A tryptophan on one of the target's helices marks the center of this site, with valine, methionine and a second tryptophan nearby and a rim rich in arginine around them. The target is a Thermoactinomycetaceae protein annotated as polyketide cyclase / dehydrase and lipid transport, possibly a single domain of it.

Target sequence: MHFTLETEVQTSKEQLFDCLTTEGSLKRWIPPLVRMDYENMAEENSWNGTQFTLHLRPGRKVRMVRGEIVAYRRPELFGVRLYLRSNNIVDLFCDLKEEQGKVYLQCDCEVSNAEGVGGVMGRWSAWQVRRVLASRLKDLKSITEERSISA

The starting design is a helical minibinder of 85 residues: INFVLYYFAKFFAQMDEETAERFMRLFQKVYDRLAEENPGGYDEDDEEDFVELFTEIFRRMRGQLSPRVVELFRRLLRDLRREAA

Predicted structure:
Amino acid sequence: MHFTLETEVQTSKEQLFDCLTTEGSLKRWIPPLVRMDYENMAEENSWNGTQFTLHLRPGRKVRMVRGEIVAYRRPELFGVRLYLRSNNIVDLFCDLKEEQGKVYLQCDCEVSNAEGVGGVMGRWSAWQVRRVLASRLKDLKSITEERSISA
Amino acid sequence: INFVLYYFAKFFAQMDEETAERFMRLFQKVYDRLAEENPGGYDEDDEEDFVELFTEIFRRMRGQLSPRVVELFRRLLRDLRREAA
């Protein structure tokens, strides 16, 4: 199941990219995020293939979400794969295009299931992921625009 | 969202596709109405708020669900509450 979300952020590509990719910034627009652990660092100037674990505390328990960086070209492209419960896999690709002090952020998302579960459950999973992502992008826009103003 | 997907997979597995489709459409419709009525009233990143949101959706839906689906949904909410605690 595939969908695209788009937003416009009044900032630079570099600032928005760094908000998408650095742990300190992630914590600001993903409040449950406690920390990220990197398990397999790619060498040199390539982050492709880097594996990580998100430690999230949305309630009283810490939850873990494993992921992998699948695309990294600062400041224009960032892609991750996230492994959710029920063998749901989220592939997220963020493309940044800057024009006249604005950045157009396009997030392409694919929600799939490793065991091939589809139909109603597939549509449900995609709907849930889309709703959560849309909410997070609104917060990302807000925090990034605050940085640009205060700079 | 992570534990929600897990428990809903189990829930949908207990009904035929037509029943699951009808439930999904009704759930999403009620969710959208709640979001319009009370913007920001539930923090989707907070497990306890998310469970409260689903409980309210259940309360609004139950009159349109068969007794069997009502019971399955009630069990689902119980499981979600245990996970959030």

Every structure and binding outcome here comes from prediction, not measurement.

That central tryptophan is target W124, and binder F8, F12, M24 and F27 gather around it. The binder's N-terminus lies against target L84 and R85, while binder D45 pairs with target R136, and binder E47 and E83 with target R63. Each mutant is built on the best design so far, called the reference, and compared with it.

The first mutant is E44R, at a binder loop glutamate that only grazes target R131 and V132. Introducing E44R greatly lowers predicted affinity. The mutant cannot be placed reliably on the target, so its contacts are unknown, but repulsion between the new arginine and target R131 is a plausible cause.

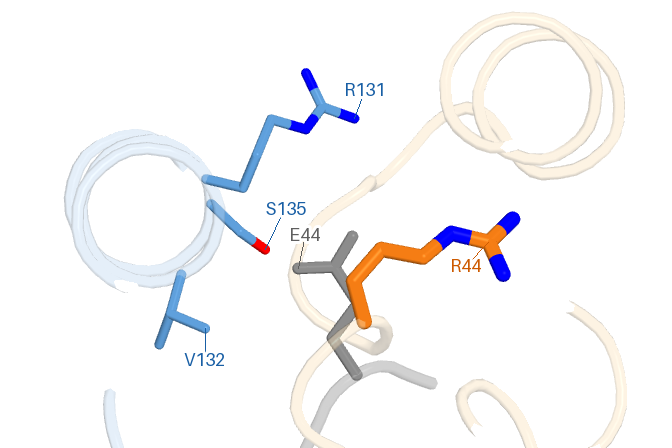
E44R overlaid on the reference pose, with the old side chain gray, the new one orange, and target R131, V132 and S135 blue. Only one of the repeated predictions is pictured each time, with dashes for its possible hydrogen bonds; the text goes by what most predictions agree on, which may be fewer bonds.

F50E replaces a phenylalanine in binder helix 3 that just brushes target Q128. This mutant's affinity is estimated to be higher than that of the reference. E50 forms a salt bridge with target R131, and elsewhere binder E17, E44 and E83 gain polar contacts. An acid probably makes better use of this basic rim than a loosely engaged ring does. F50E is carried forward.

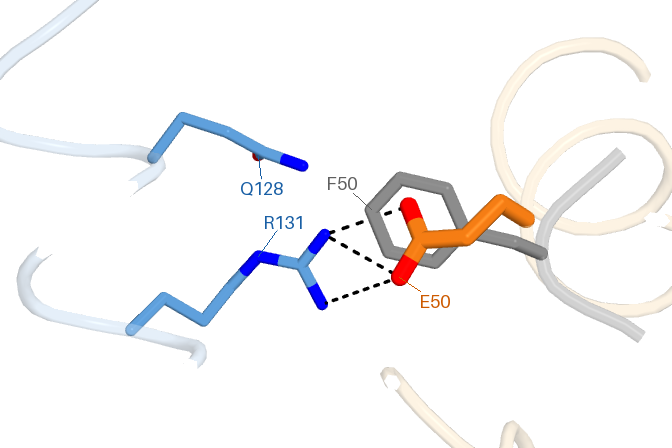
F50E with target Q128 and R131.

M24E changes a methionine in binder helix 2 that rests on target V120, R123 and W124. The model suggests that it leaves affinity lower than before. E24 gains a salt bridge with target R123 but loses contact with W124. In this background, the charge pair apparently fails to repay the lost hydrophobic packing.

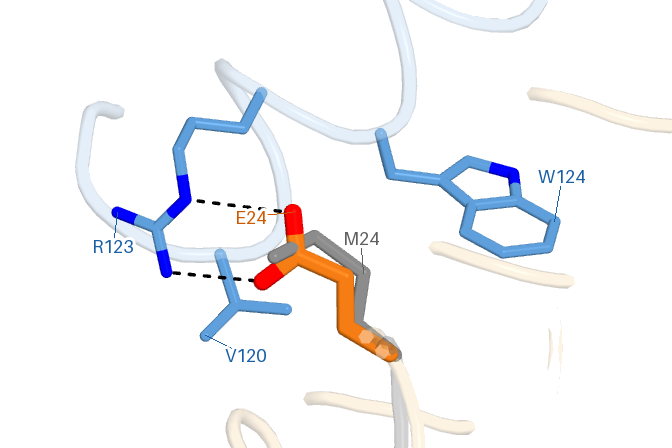
M24E with target V120, R123 and W124.

F12V, A20F and E44F come together. Binder F12 covers target V120, M121 and W124, A20 meets target V120, and E44 bonds to target R131 and S135. This mutant is predicted to be a much weaker binder. No dependable bound arrangement emerges. A cavity at position 12, crowding at 20 or lost polar bonds at 44 could each contribute.

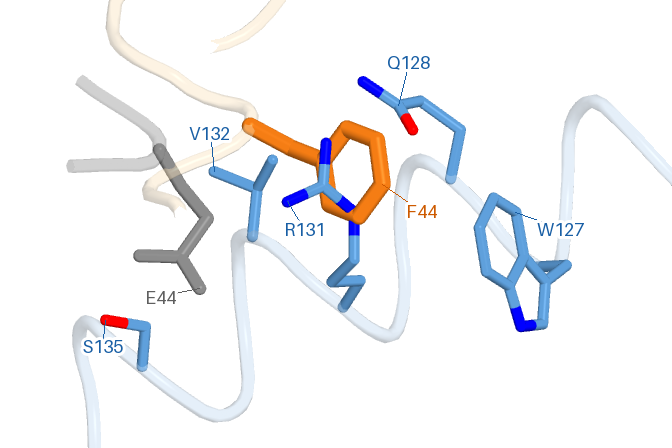
E44F overlaid on the reference pose, near target R131, V132 and S135.

The next mutant combines Y7F, D45N and E47D. Binder Y7 has no lasting target contact, while D45 and E47 form salt bridges with target R136 and R63, respectively. Its computed binding is much weaker than that of the reference. N45 stays against target R136 without the salt bridge, D47 keeps its contacts, and binder E44 loses target R131. Neutralizing position 45 is a reasonable suspect, though it is not tested alone.

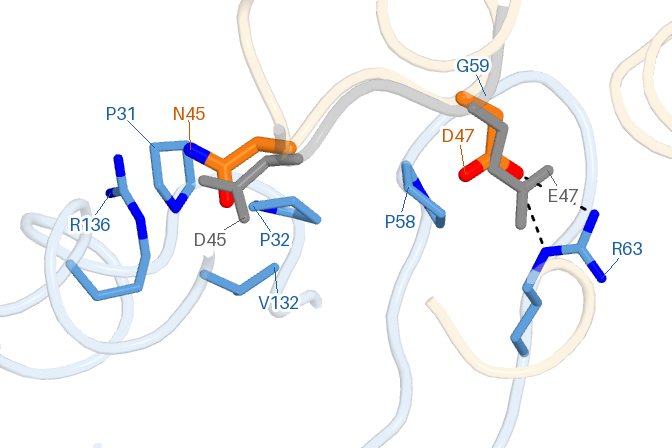
D45N and E47D with target P32, P58, R63 and R136.

Y6E, M24E and E83D alter three binder helices. Y6 leans on target R85, M24 on the patch around target W124, and E83 pairs with target R63 and R85. With these changes, the binder is expected to bind more tightly. E6 forms a salt bridge with target R85, E24 with target R123, and D83 with target K61 and R63. Better charge matching may explain the gain. All three enter the reference, including M24E, which was unfavorable alone: a successful combination does not vouch for each member.

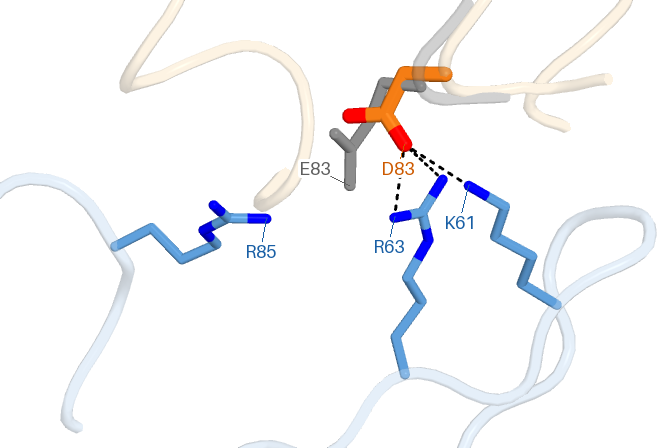
E83D with target K61, R63 and R85.

Next come I1S, E6W and Q28I. Binder I1 touches target Q128 and V132, E6 pairs with target R85, and Q28 lies on target W127. Introducing them sharply lowers predicted affinity. S1 loses steady contact and W6 only skims target S86, while I28 remains on target W127. The loss of N-terminal packing together with a bulky ring at position 6 may be responsible.

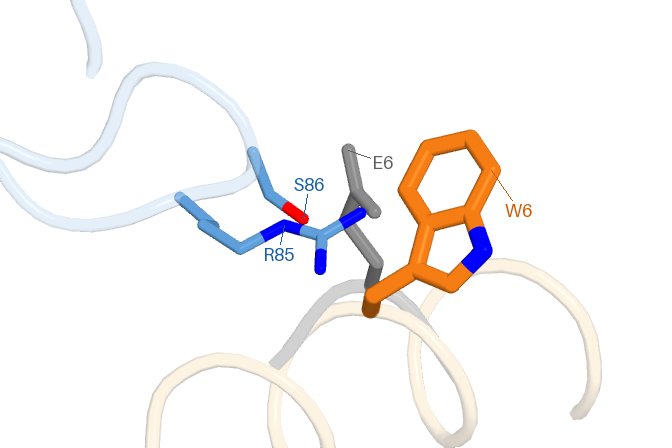
E6W with target R85 and S86.

F3E replaces a binder loop phenylalanine that lies against target R63. The mutant's affinity is estimated to be far below that of the reference. E3 makes salt bridges with target R63 and R85, but binder D83 loses its own bridge to R63 and its backbone hydrogen bond to target K61. The two acids may compete for one arginine, so check whether a charge already has a partner before adding another.

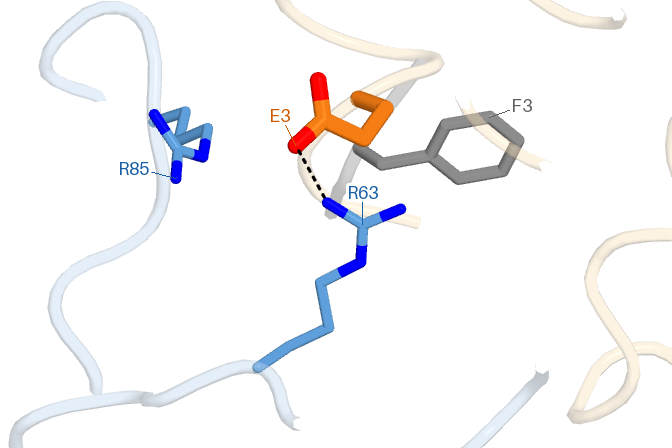
F3E with target R63 and R85.

N2R, Q28N and L53H follow. Binder N2 nestles against target L84 and R85 and hydrogen-bonds to the R85 backbone, Q28 meets target W127, and L53 hardly reaches target R131. The model suggests that affinity ends up much lower than before. R2 retains only target L84, N28 stays on target W127, and H53 makes no lasting contact. The missing backbone bond, well suited to a short amide, is a likely contributor.

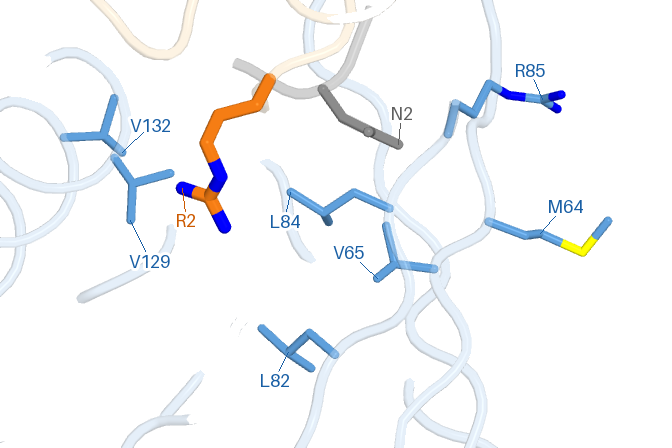
N2R with target L84, R85 and their neighbors.

Another mutant carries E24Q, E47D and A85N. Binder E24 pairs with target R123, E47 lies along target P58 and G59 while pairing with R63, and A85 brushes target R60 and K61. It is predicted to be a weaker binder than the reference. Q24 touches target W124 but has no salt bridge, the shorter D47 loses target G59, and N85 stays peripheral. Either loss could matter.

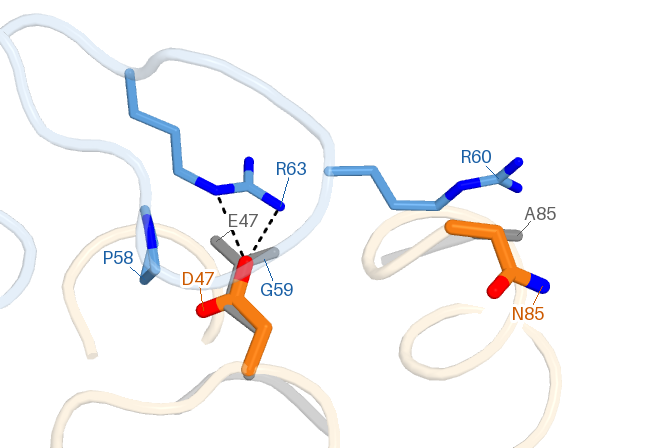
E47D and A85N with target P58, G59, R60 and R63.

A20G removes a methyl group in binder helix 2 that sits against target V120. Here the computed binding is weaker than that of the reference. Glycine scarcely reaches that valine, although binder E17 now contacts it. Lost packing and glycine's poor helix propensity are both plausible reasons.

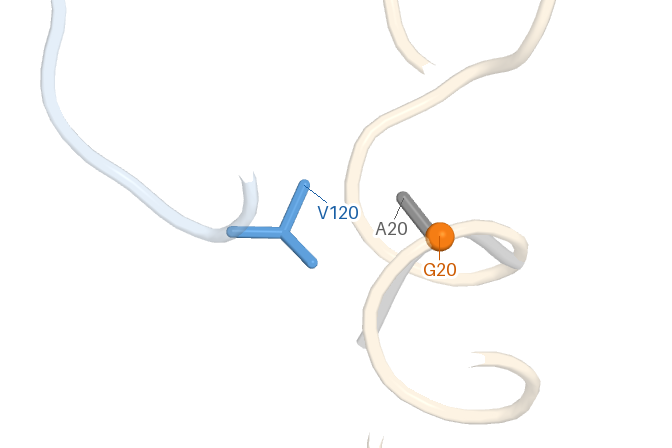
A20G with target V120.

E24H, E44L and E50V replace three binder acids, the first paired with target R123 and the others with target R131. With these changes, the binder is expected to bind about as tightly. H24 spreads over target V120, R123, W124 and W127, L44 lies against target R131 and V132, and V50 loses contact. Added packing and a new bridge from binder E17 to target R123 may offset the lost charge pairs. The reference stays as it is.

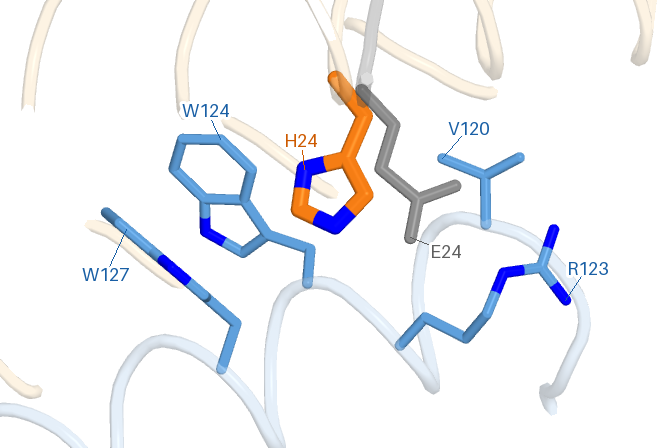
E24H with target V120, R123, W124 and W127.

E6I, F54L and A84D are made together. Binder E6 pairs with target R85, F54 touches target W124 from helix 3, and A84 grazes target R60 and R63. Introducing them greatly lowers predicted affinity. I6 touches target R85 without a salt bridge, L54 no longer reaches the target, and D84 only brushes target R60. Binder D83 also loses its backbone bond to target R63. Reduced cover of the central tryptophan is one possible cause among several.

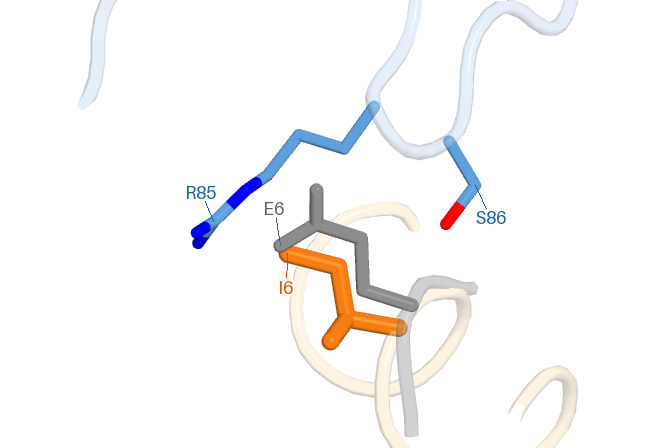
E6I with target R85 and S86.

Now consider V4A, F8Y and E47N. Binder V4 touches target W124, F8 touches target M121 and W124, and E47 engages target P58, G59 and R63. This mutant's affinity is estimated to be lower than that of the reference. A4 loses contact, whereas Y8 keeps its partners and adds target Q128. N47 holds on to target P58 but gives up G59 and the R63 salt bridge, which may account for part of the decline.

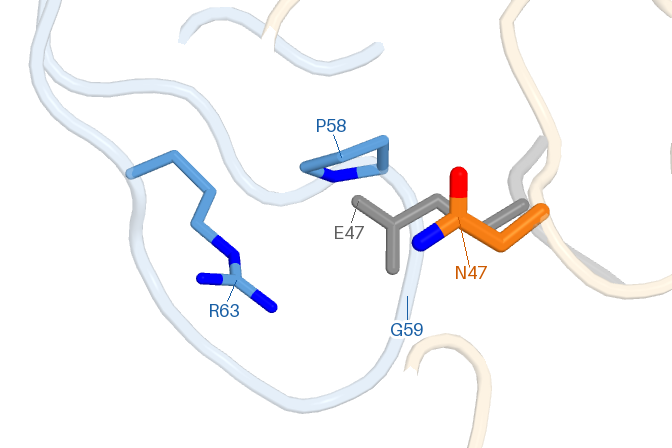
E47N with target P58, G59 and R63.

E6P puts proline near the start of binder helix 1, where the glutamate pairs with target R85. The model suggests that it leaves affinity about where it was. P6 still rests against that arginine, so the salt bridge appears dispensable, and a helix's first turn often accommodates proline. The reference is unchanged.

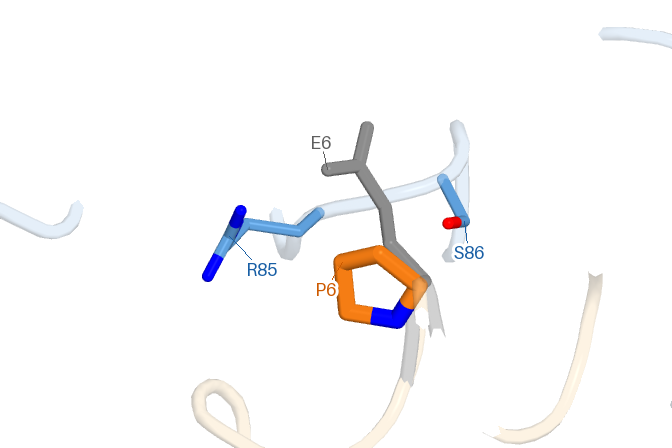
E6P with target R85 and S86.

F8M, D46N and E47P form the next mutant. Binder F8 lies on target M121 and W124, D46 skims target P58, and E47 shares a backbone hydrogen bond with target P58 and a salt bridge with R63. The mutant is predicted to be a weaker binder. M8 keeps both partners, N46 has no steady contact, and P47 touches target P58 but loses both bonds. Proline has neither a backbone NH nor a charge, which likely contributes.

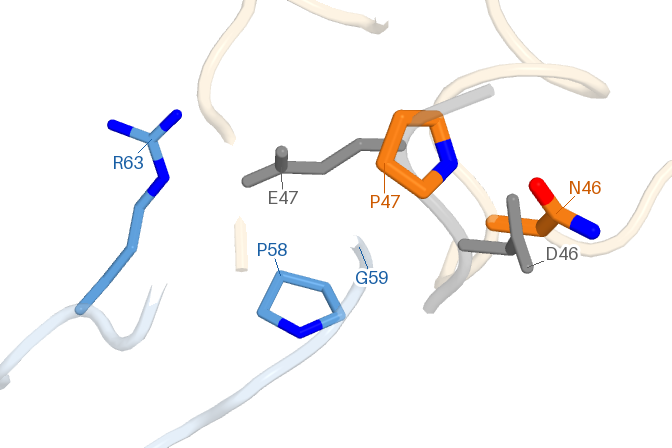
E47P and D46N with target P58, G59 and R63.

E6P returns alongside F8W and E44P. Binder E6 pairs with target R85, F8 contacts target M121 and W124, and E44 bonds to target R131 and S135. This mutant's computed binding is stronger than that of the reference. P6 and W8 keep the same neighbors, P44 fits against target R131, V132 and S135, and binder F23 and E24 now reach target W124. A larger aromatic ring and a stiffer loop may both help, but their effects cannot be separated, and E6P alone was neutral. All three are kept.

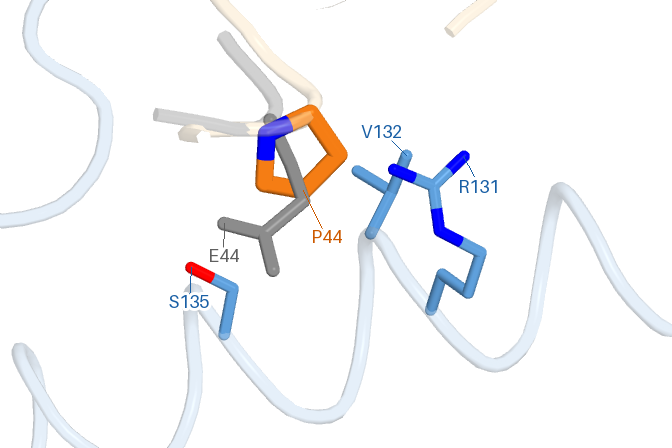
E44P with target R131, V132 and S135.

This is the best design overall. It differs from the start by Y6P, F8W, M24E, E44P, F50E and E83D, has a confidently modelled interface, and is predicted to bind far better than the starting design.

Final sequence: INFVLPYWAKFFAQMDEETAERFERLFQKVYDRLAEENPGGYDPDDEEDEVELFTEIFRRMRGQLSPRVVELFRRLLRDLRRDAA

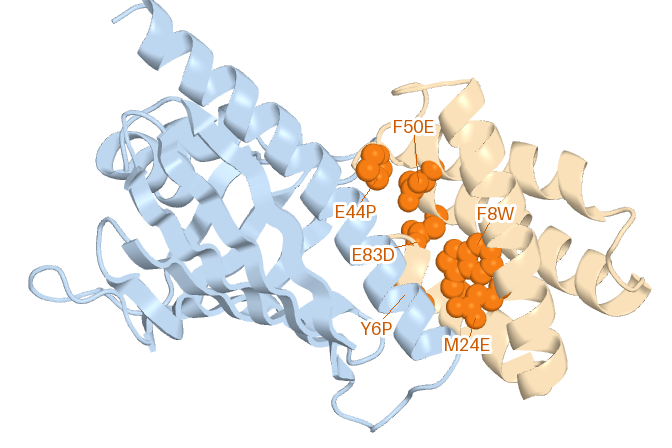
The final complex, with the target pale blue, the binder pale orange, and side chains that differ from the start as orange spheres.

The predictions favor a binder that surrounds target W124 and neighboring V120, M121 and W127 with hydrophobic side chains. Binder W8, F12, F23, F27 and Y31 supply aromatic rings, and position 20 does better with alanine than glycine. At the binder's N-terminus, the favored design keeps hydrophobic I1, F3 and L5, with N2 bonded to the backbone of target R85.

Around this core, the predictions favor acids facing the basic rim: binder D45 at target R136, E47 at target R63, E50 at target R131, and D83 at target K61, R63 and R85. Not every salt bridge is needed, since those at binder positions 6, 24, 44 and 50 can be given up in some settings. Proline fits at 6 and 44, but is best avoided at 47, whose backbone bonds to target P58. The predictions also argue against arginine at 44 and an extra acid at 3, and, less certainly because the changes came in groups, against shrinking binder F12 or F54 or neutralizing D45 or E47.